A tryptophan, with a second tryptophan right beside it, marks the site we are studying on an MGMT family protein from Neisseriales. Around the pair lie helices bearing a histidine, leucines and glutamates, and a short acidic loop. Our binder is a nanobody of 120 residues.

Here is the target: MVSAATIKEAVYLVVAAIPSGHVMTYGDIAAMAGWPGRARMVGQLLGSLPEDTQLPWWRVVNAGRTISRRGLTGHDDLQRLILVEEGVTFETNHKIPLRYFYRPASVG

And here is the starting binder: EVQLAESGGGLVEPGGSLRLSCAASGRISRIIAMGWGRQAPGKQRELVATILSNGRTVYVDSVKGRFTISRDNAKNTVYLQMNSLKPEDTAVYYCNALSFNSSGNSEFSWGQGTQVTVSS

Modelled complex:
């Protein structure tokens, strides 16, 4: 049995490595952390972020390459604003082009 | 569960300045971003400026260079310094906060708003 602290540490390490102007899906993060198929677990862990978090939670998006539309004027709008300021250009269908998706260890 | 109390709105001439304040209370230990939005008559509310828990600031393009968001290090208060105000900045300005509740779901909270009017 793998402890919750070990799973959390692995997921947070992957998220921390996402550079500015790039994103990863919940599923990609789960697979990179050693837990392929566990995208929901990543979402739950990101919902547990501490109040002083330095993690770039806004760089995590859903599998459809979109930001979840939970509301018109809240979290979704903030995430979009931050990504645009980091240089992400959204397509008219609200998808993020594949060129912004981070693939860790591109040389190693 | 986050309560937001904003103040500092008013009537100002074009080119003038105002400073808005917002104090947060309640479950403030889970706030990871605070900021400001605005709603002009007949328009949807839009985000204006945000300061993240790591100190990073983001702005909508229409206010860059004119508005500055800052945070009081004594905590739980953010300010919006609005300079070079234009008639198109006329709106109700709402403080906002992003927090996470105990279930791990995000909550995006809004204050009651303060009117800013820039009359030409």

Every structure and binding outcome here comes from computation rather than experiment. Residues are numbered sequentially along each chain, not by an antibody scheme.

In the starting model, the binder's CDR1 reaches the target's Gly47, Leu49 and Trp57. CDR2 lies against the target's Trp58 and the helix running from Leu78 to Glu86, while CDR3 covers its Gly47, Trp57, His75 and Leu78. Each mutant is built from the best design so far, which we call the reference, and compared with it.

We begin with Arg56Lys + Gly104Tyr. In CDR2, Arg56 forms a salt bridge with the target's Glu86, close to the like charge of its Arg59. In CDR3, Gly104 only grazes the target's Gly47. After these changes, does predicted binding go down? Yes, it does. The model cannot place this mutant with confidence, so we have no new contacts to read and cannot divide the blame.

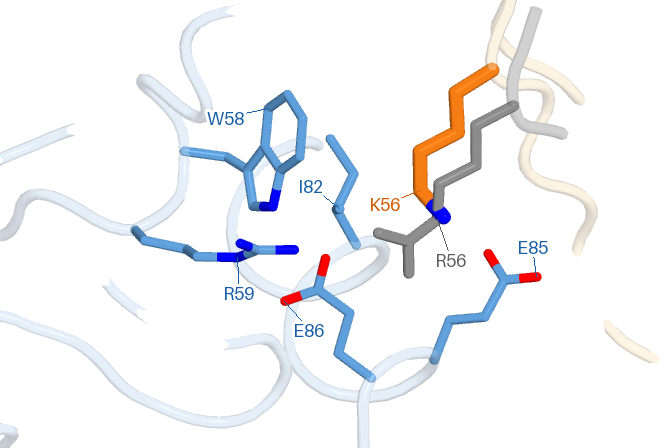
Arg56Lys near the target's Arg59, Glu85 and Glu86, with the old side chain in gray, the new one in orange and target residues in blue. Dashes in these pictures mark polar contacts in a single prediction; the discussion ignores those that don't recur across predictions.

Consider Leu98Asp, in CDR3, where the leucine rests against the target's Trp57, His75 and Leu78. Is it true, as a colleague might suppose, that this mutant binds more poorly? No, it is predicted to bind more strongly. Asp98 gives up Trp57, keeps His75 and Leu78, and adds a hydrogen bond to His75. A carboxylate is a good partner for a histidine ring, which probably outweighs the lost hydrophobic contact. This mutant becomes the reference.

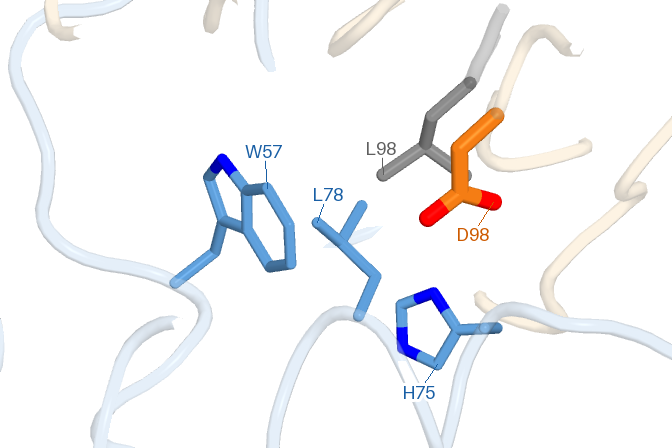
Leu98Asp beside the target's Trp57, His75 and Leu78.

Now take Asp98Leu + Ser106Gly. Both old CDR3 residues touch the target's His75, the aspartate through its hydrogen bond. Is this mutant predicted to bind more strongly? No, it appears far weaker, and no reliable pose emerges. Leucine cannot make that hydrogen bond and glycine has no side chain, so His75 may be left poorly held. We keep Asp98.

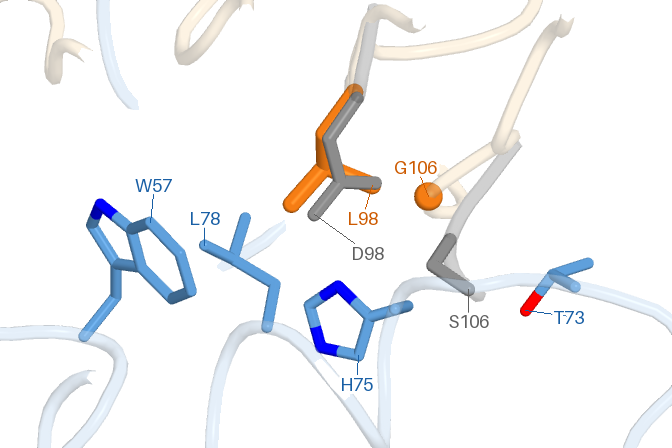
Asp98Leu + Ser106Gly, laid onto the earlier design's pose, with the target's Trp57, His75 and Leu78.

Further along CDR3, Phe108 lies against the target's Thr73, Gly74, His75 and Leu78. After Phe108Leu, does predicted binding fall? Yes, steeply, and the mutant finds no convincing position on the target. Leucine is hydrophobic too, but it presumably cannot cover this stretch as a flat phenyl ring does.

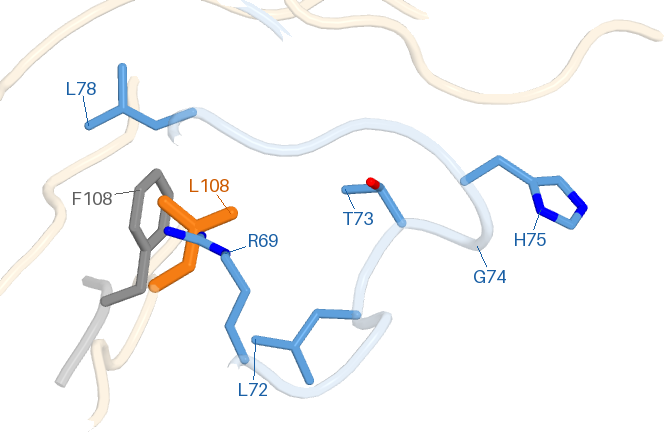
Phe108Leu with the target's Thr73, Gly74, His75 and Leu78.

Next comes Arg56Lys + Asp98Leu. In this reference, Arg56 forms salt bridges with the target's Glu85 and Glu86, and Asp98 hydrogen-bonds to its His75. Would a colleague be right to expect poorer binding? Yes, the prediction is weaker. Lys56 leans on the target's Trp58 and bridges neither glutamate. Leu98 recovers its old packing without the hydrogen bond, and the binder's Phe100 leaves the target's Trp57. Arginine's broad charged group may span the glutamates better, but leucine at 98 already carries a cost, so lysine's share is uncertain.

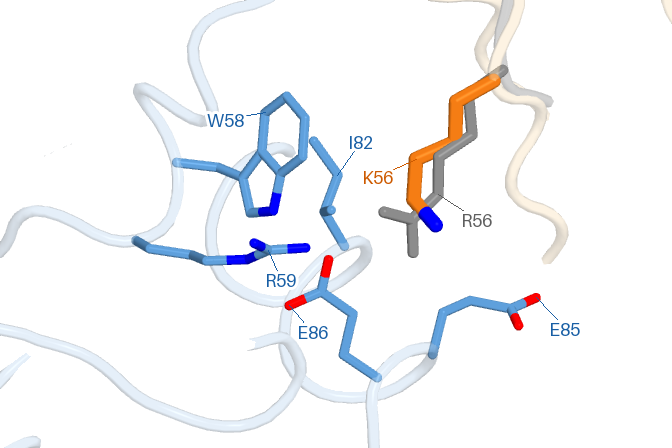
Arg56Lys with the target's Trp58, Glu85 and Glu86.

What about Val58Tyr + Phe100Met? Val58, in CDR2, nestles against the target's Leu81, Ile82 and Glu85, while Phe100, in CDR3, meets its Gly47, Trp57 and His75. Is stronger binding predicted? No, much weaker, with no trustworthy pose. Tyrosine may crowd the helix, or methionine may be a poor substitute for a ring; this mutant cannot tell us which.

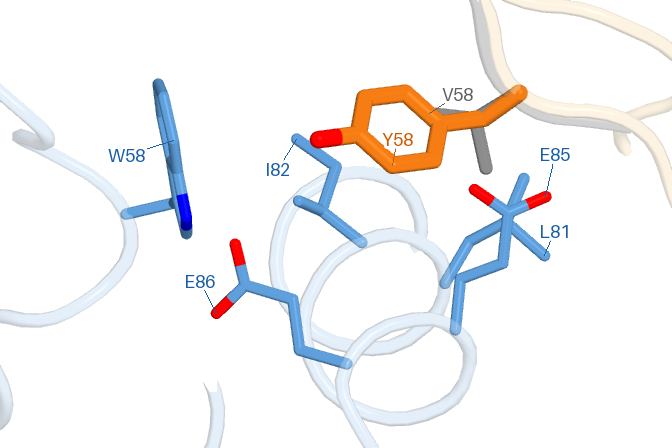
Val58Tyr, laid onto the earlier design's pose, with the target's Leu81, Ile82 and Glu85.

Suppose we make Val58Asn + Asp98Leu, replacing that same valine on the target's Leu81 and Ile82 along with the partner of its His75. Does predicted binding go down? Yes, a long way, and again the placement is uncertain. A polar amide plausibly suits those hydrophobic neighbours badly, though the aspartate's hydrogen bond is removed at the same time.

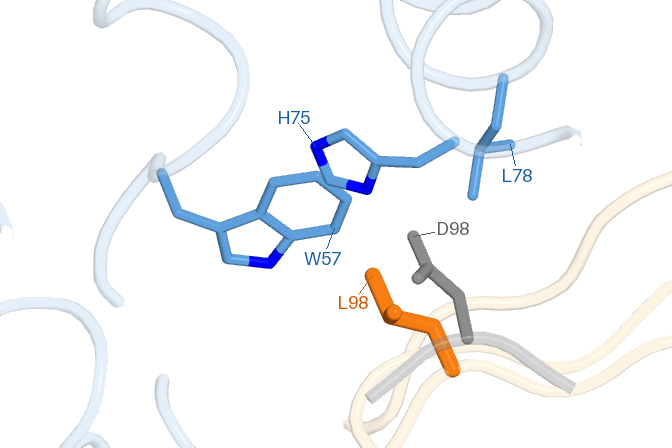
Asp98Leu, laid onto the earlier design's pose, with the target's Trp57, His75 and Leu78.

Turn to Tyr59Phe + Ser106Phe. Tyr59, in CDR2, just brushes the target's Leu81, and Ser106 touches its His75. If a colleague expects poorer binding, should we agree? No, the model favors this mutant. Phe59 stays marginal, skimming the target's Leu81 and Glu85, while Phe106 contacts both its Trp57 and His75. The binder's Phe100 leaves those two residues, its Ala33 reaches Trp57, and its Ser53 moves a backbone hydrogen bond from the target's Glu51 to Thr53. A ring among rings is an attractive explanation, although the changes arrive together. Both go into the new reference.

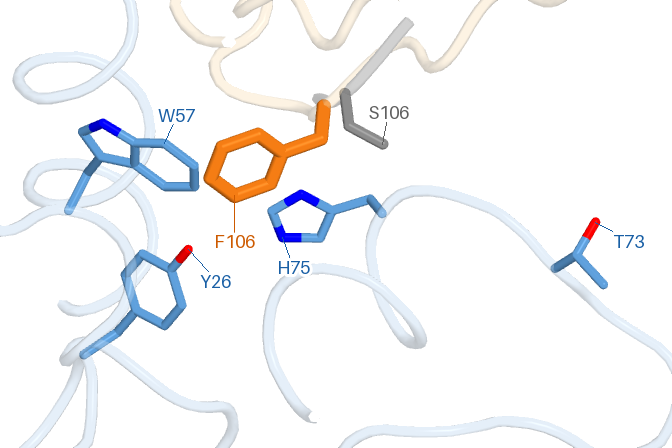
Ser106Phe with the target's Tyr26, Trp57 and His75.

Now try Asn54Phe + Asn105Gly. Asn54, in CDR2, rests on the target's Gln54, and Asn105, in CDR3, has no lasting contact. Is this mutant predicted to bind more strongly? Yes, much more strongly. Phe54 keeps Gln54 and adds the target's Trp58, while Gly105 makes no steady contact either. The binder's Arg30 gains a hydrogen bond to the target's Leu49 backbone and a salt bridge to Glu51, which the binder's Ile32 now touches too. The recent Ala33 and Ser53 contacts disappear. The new ring may reseat the binder, and glycine may relax CDR3. We carry both changes forward.

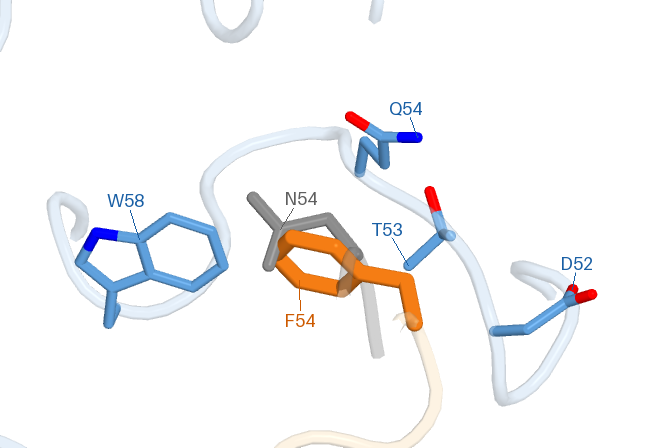
Asn54Phe with the target's Thr53, Gln54 and Trp58.

The binder's Phe106 now sits against the target's Trp57 and His75. After Phe106Ile, does predicted binding drop? Yes, sharply. Isoleucine retains only Trp57, the binder's Asp98 loses His75, and its Leu52 loses Trp57. New contacts from framework Arg45 and Leu47 to the target's Asp76 and the backbone of His75 do not compensate. The branched side chain seems to disturb the arrangement around the histidine, which both serine and phenylalanine could touch.

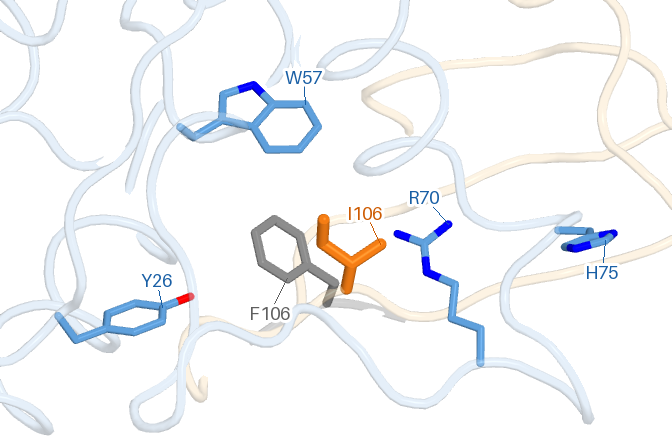
Phe106Ile with the target's Tyr26, Trp57 and His75.

Take Ser103Leu, at a CDR3 position that hardly reaches the target's Gln44. Is a colleague right to suspect poorer binding? No, the predictions are comparable. Leucine likewise only skims Gln44, so it probably has little to bury itself against. The reference keeps its serine.

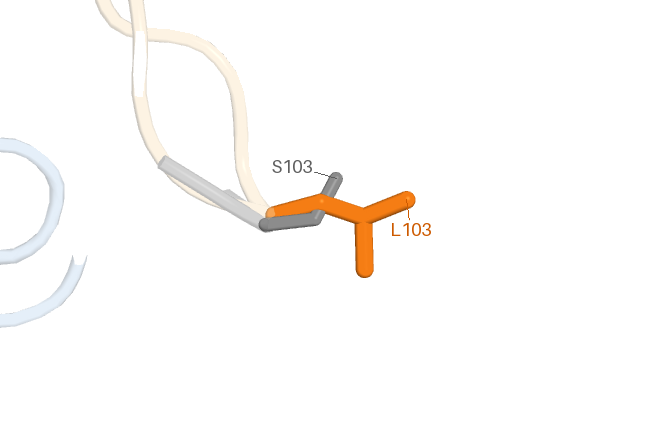
Ser103Leu, with no target residue close enough to be drawn.

Back in CDR2, Phe54 lies on the target's Gln54 and Trp58. Is Phe54Thr predicted to bind more strongly? No, it appears weaker. Threonine touches the same residues, but the binder's Arg30 and Ile32 lose their recent gains at the target's Leu49 and Glu51, and the earlier Ala33 and Ser53 contacts return. Since Gly105 is still present, the ring itself matters, probably by seating the binder so that CDR1 meets the acidic loop.

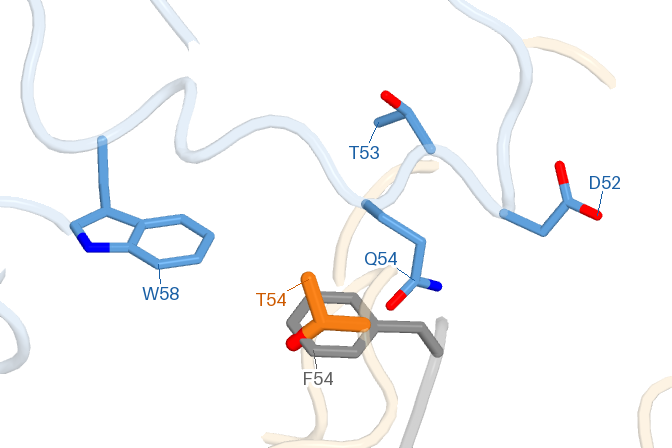
Phe54Thr with the target's Thr53, Gln54 and Trp58.

The binder's Phe59 has only a glancing contact with the target's Leu81. After Phe59Leu, does predicted binding go down? No, it stays about level, although leucine makes no steady contact. This hints that the earlier gain from Tyr59Phe + Ser106Phe owed more to position 106. Phe59 remains in the reference.

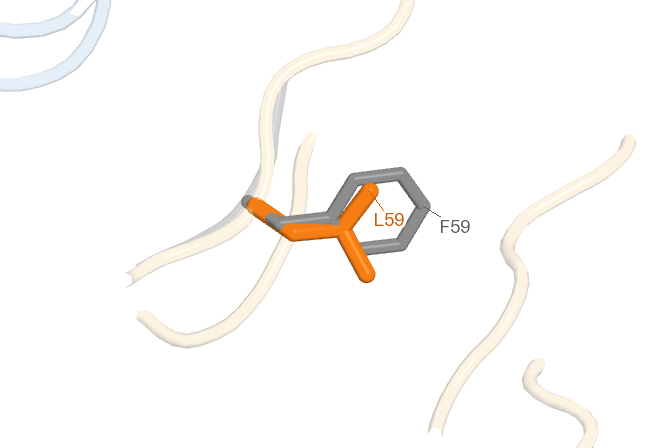
Phe59Leu, with no target residue near enough to be shown.

Consider Thr50Trp, where a small CDR2 residue meets the target's Leu78. Is it true, as our colleague might argue, that binding is poorer? Yes, the model makes it far poorer. Tryptophan still touches Leu78, but the binder's Arg30 loses its bonds to the target's Leu49 and Glu51. The binder's Ser53 trades contact with the target's Asp52 for a hydrogen bond to the Glu51 backbone. The bulky indole probably pushes the binder out of register.

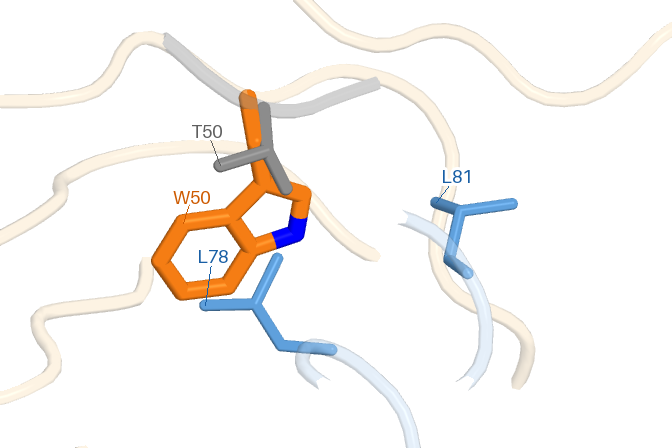
Thr50Trp with the target's Leu78 and Leu81.

Ser53, also in CDR2, leans on the target's Asp52. Is Ser53Ala predicted to bind more strongly? No, it appears comparable. Alanine makes the same contact, suggesting that the hydroxyl contributes little in this pose. The reference is unchanged.

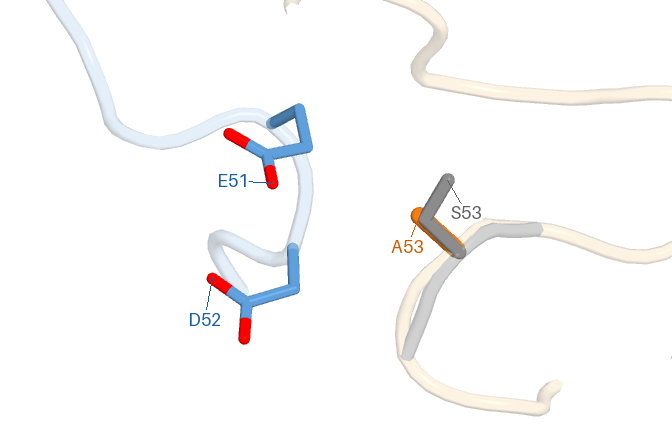
Ser53Ala beside the target's Glu51 and Asp52.

And Ile31Leu + Phe108Tyr? Ile31, in CDR1, grazes the target's Glu51, while Phe108 covers its Gly74, His75 and Leu78. Does predicted binding go down? Yes, greatly. Leu31 remains marginal, and Tyr108 keeps the old contacts and adds the target's Thr73. However, the binder's Arg30 loses its salt bridge to Glu51, and its Ser53 again shifts from the target's Asp52 to the Glu51 backbone. The added hydroxyl may displace the binder, or Leu31 may disturb neighbouring Arg30; the contacts do not settle it.

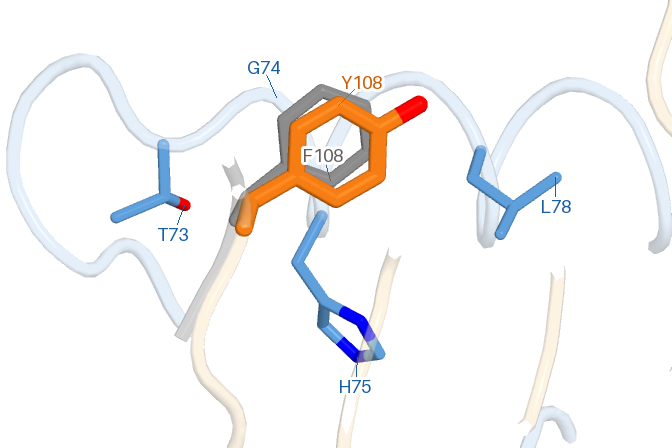
Phe108Tyr with the target's Thr73, Gly74, His75 and Leu78.

The best design overall therefore carries Asn54Phe + Tyr59Phe + Leu98Asp + Asn105Gly + Ser106Phe. Its interface is modelled with confidence, and it is predicted to bind far better than the starting design.

Its sequence is: EVQLAESGGGLVEPGGSLRLSCAASGRISRIIAMGWGRQAPGKQRELVATILSFGRTVFVDSVKGRFTISRDNAKNTVYLQMNSLKPEDTAVYYCNADSFNSSGGFEFSWGQGTQVTVSS

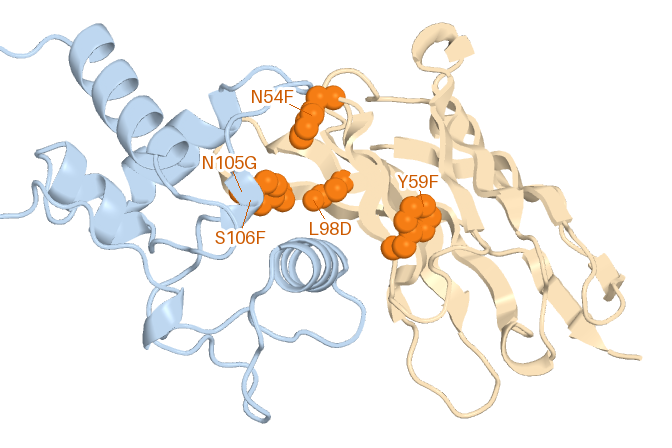
The final complex, with the target in pale blue, the binder in pale orange and the side chains that differ from the start as orange spheres.

So what does this target want from a binder? Around its Trp57 and His75, the predictions favor a hydrogen-bonding aspartate at binder position 98, with phenylalanines at 106 and 108. The binder's Phe100, never changed alone, spreads over the target's Trp57 and the stretch from Leu46 to Thr53. At the target's Gln54 and Trp58 they favor another phenylalanine, at binder position 54, accompanied by Arg30 reaching the target's Glu51.

Along the target's helix from Leu78 to Glu86, the favored design keeps compact side chains, Thr50 and Val58, with Leu47 and Leu52 adding hydrophobic contact and Arg56 facing the glutamates. The case for Val58 and Arg56 rests on paired changes and is less certain. Binder positions 53, 59 and 103 tolerate the substitutions tried. The predictions argue against bulk at 50, leucine at 98, threonine at 54 and aliphatic replacements for the rings at 106 and 108, and they counsel caution even with tyrosine at 108.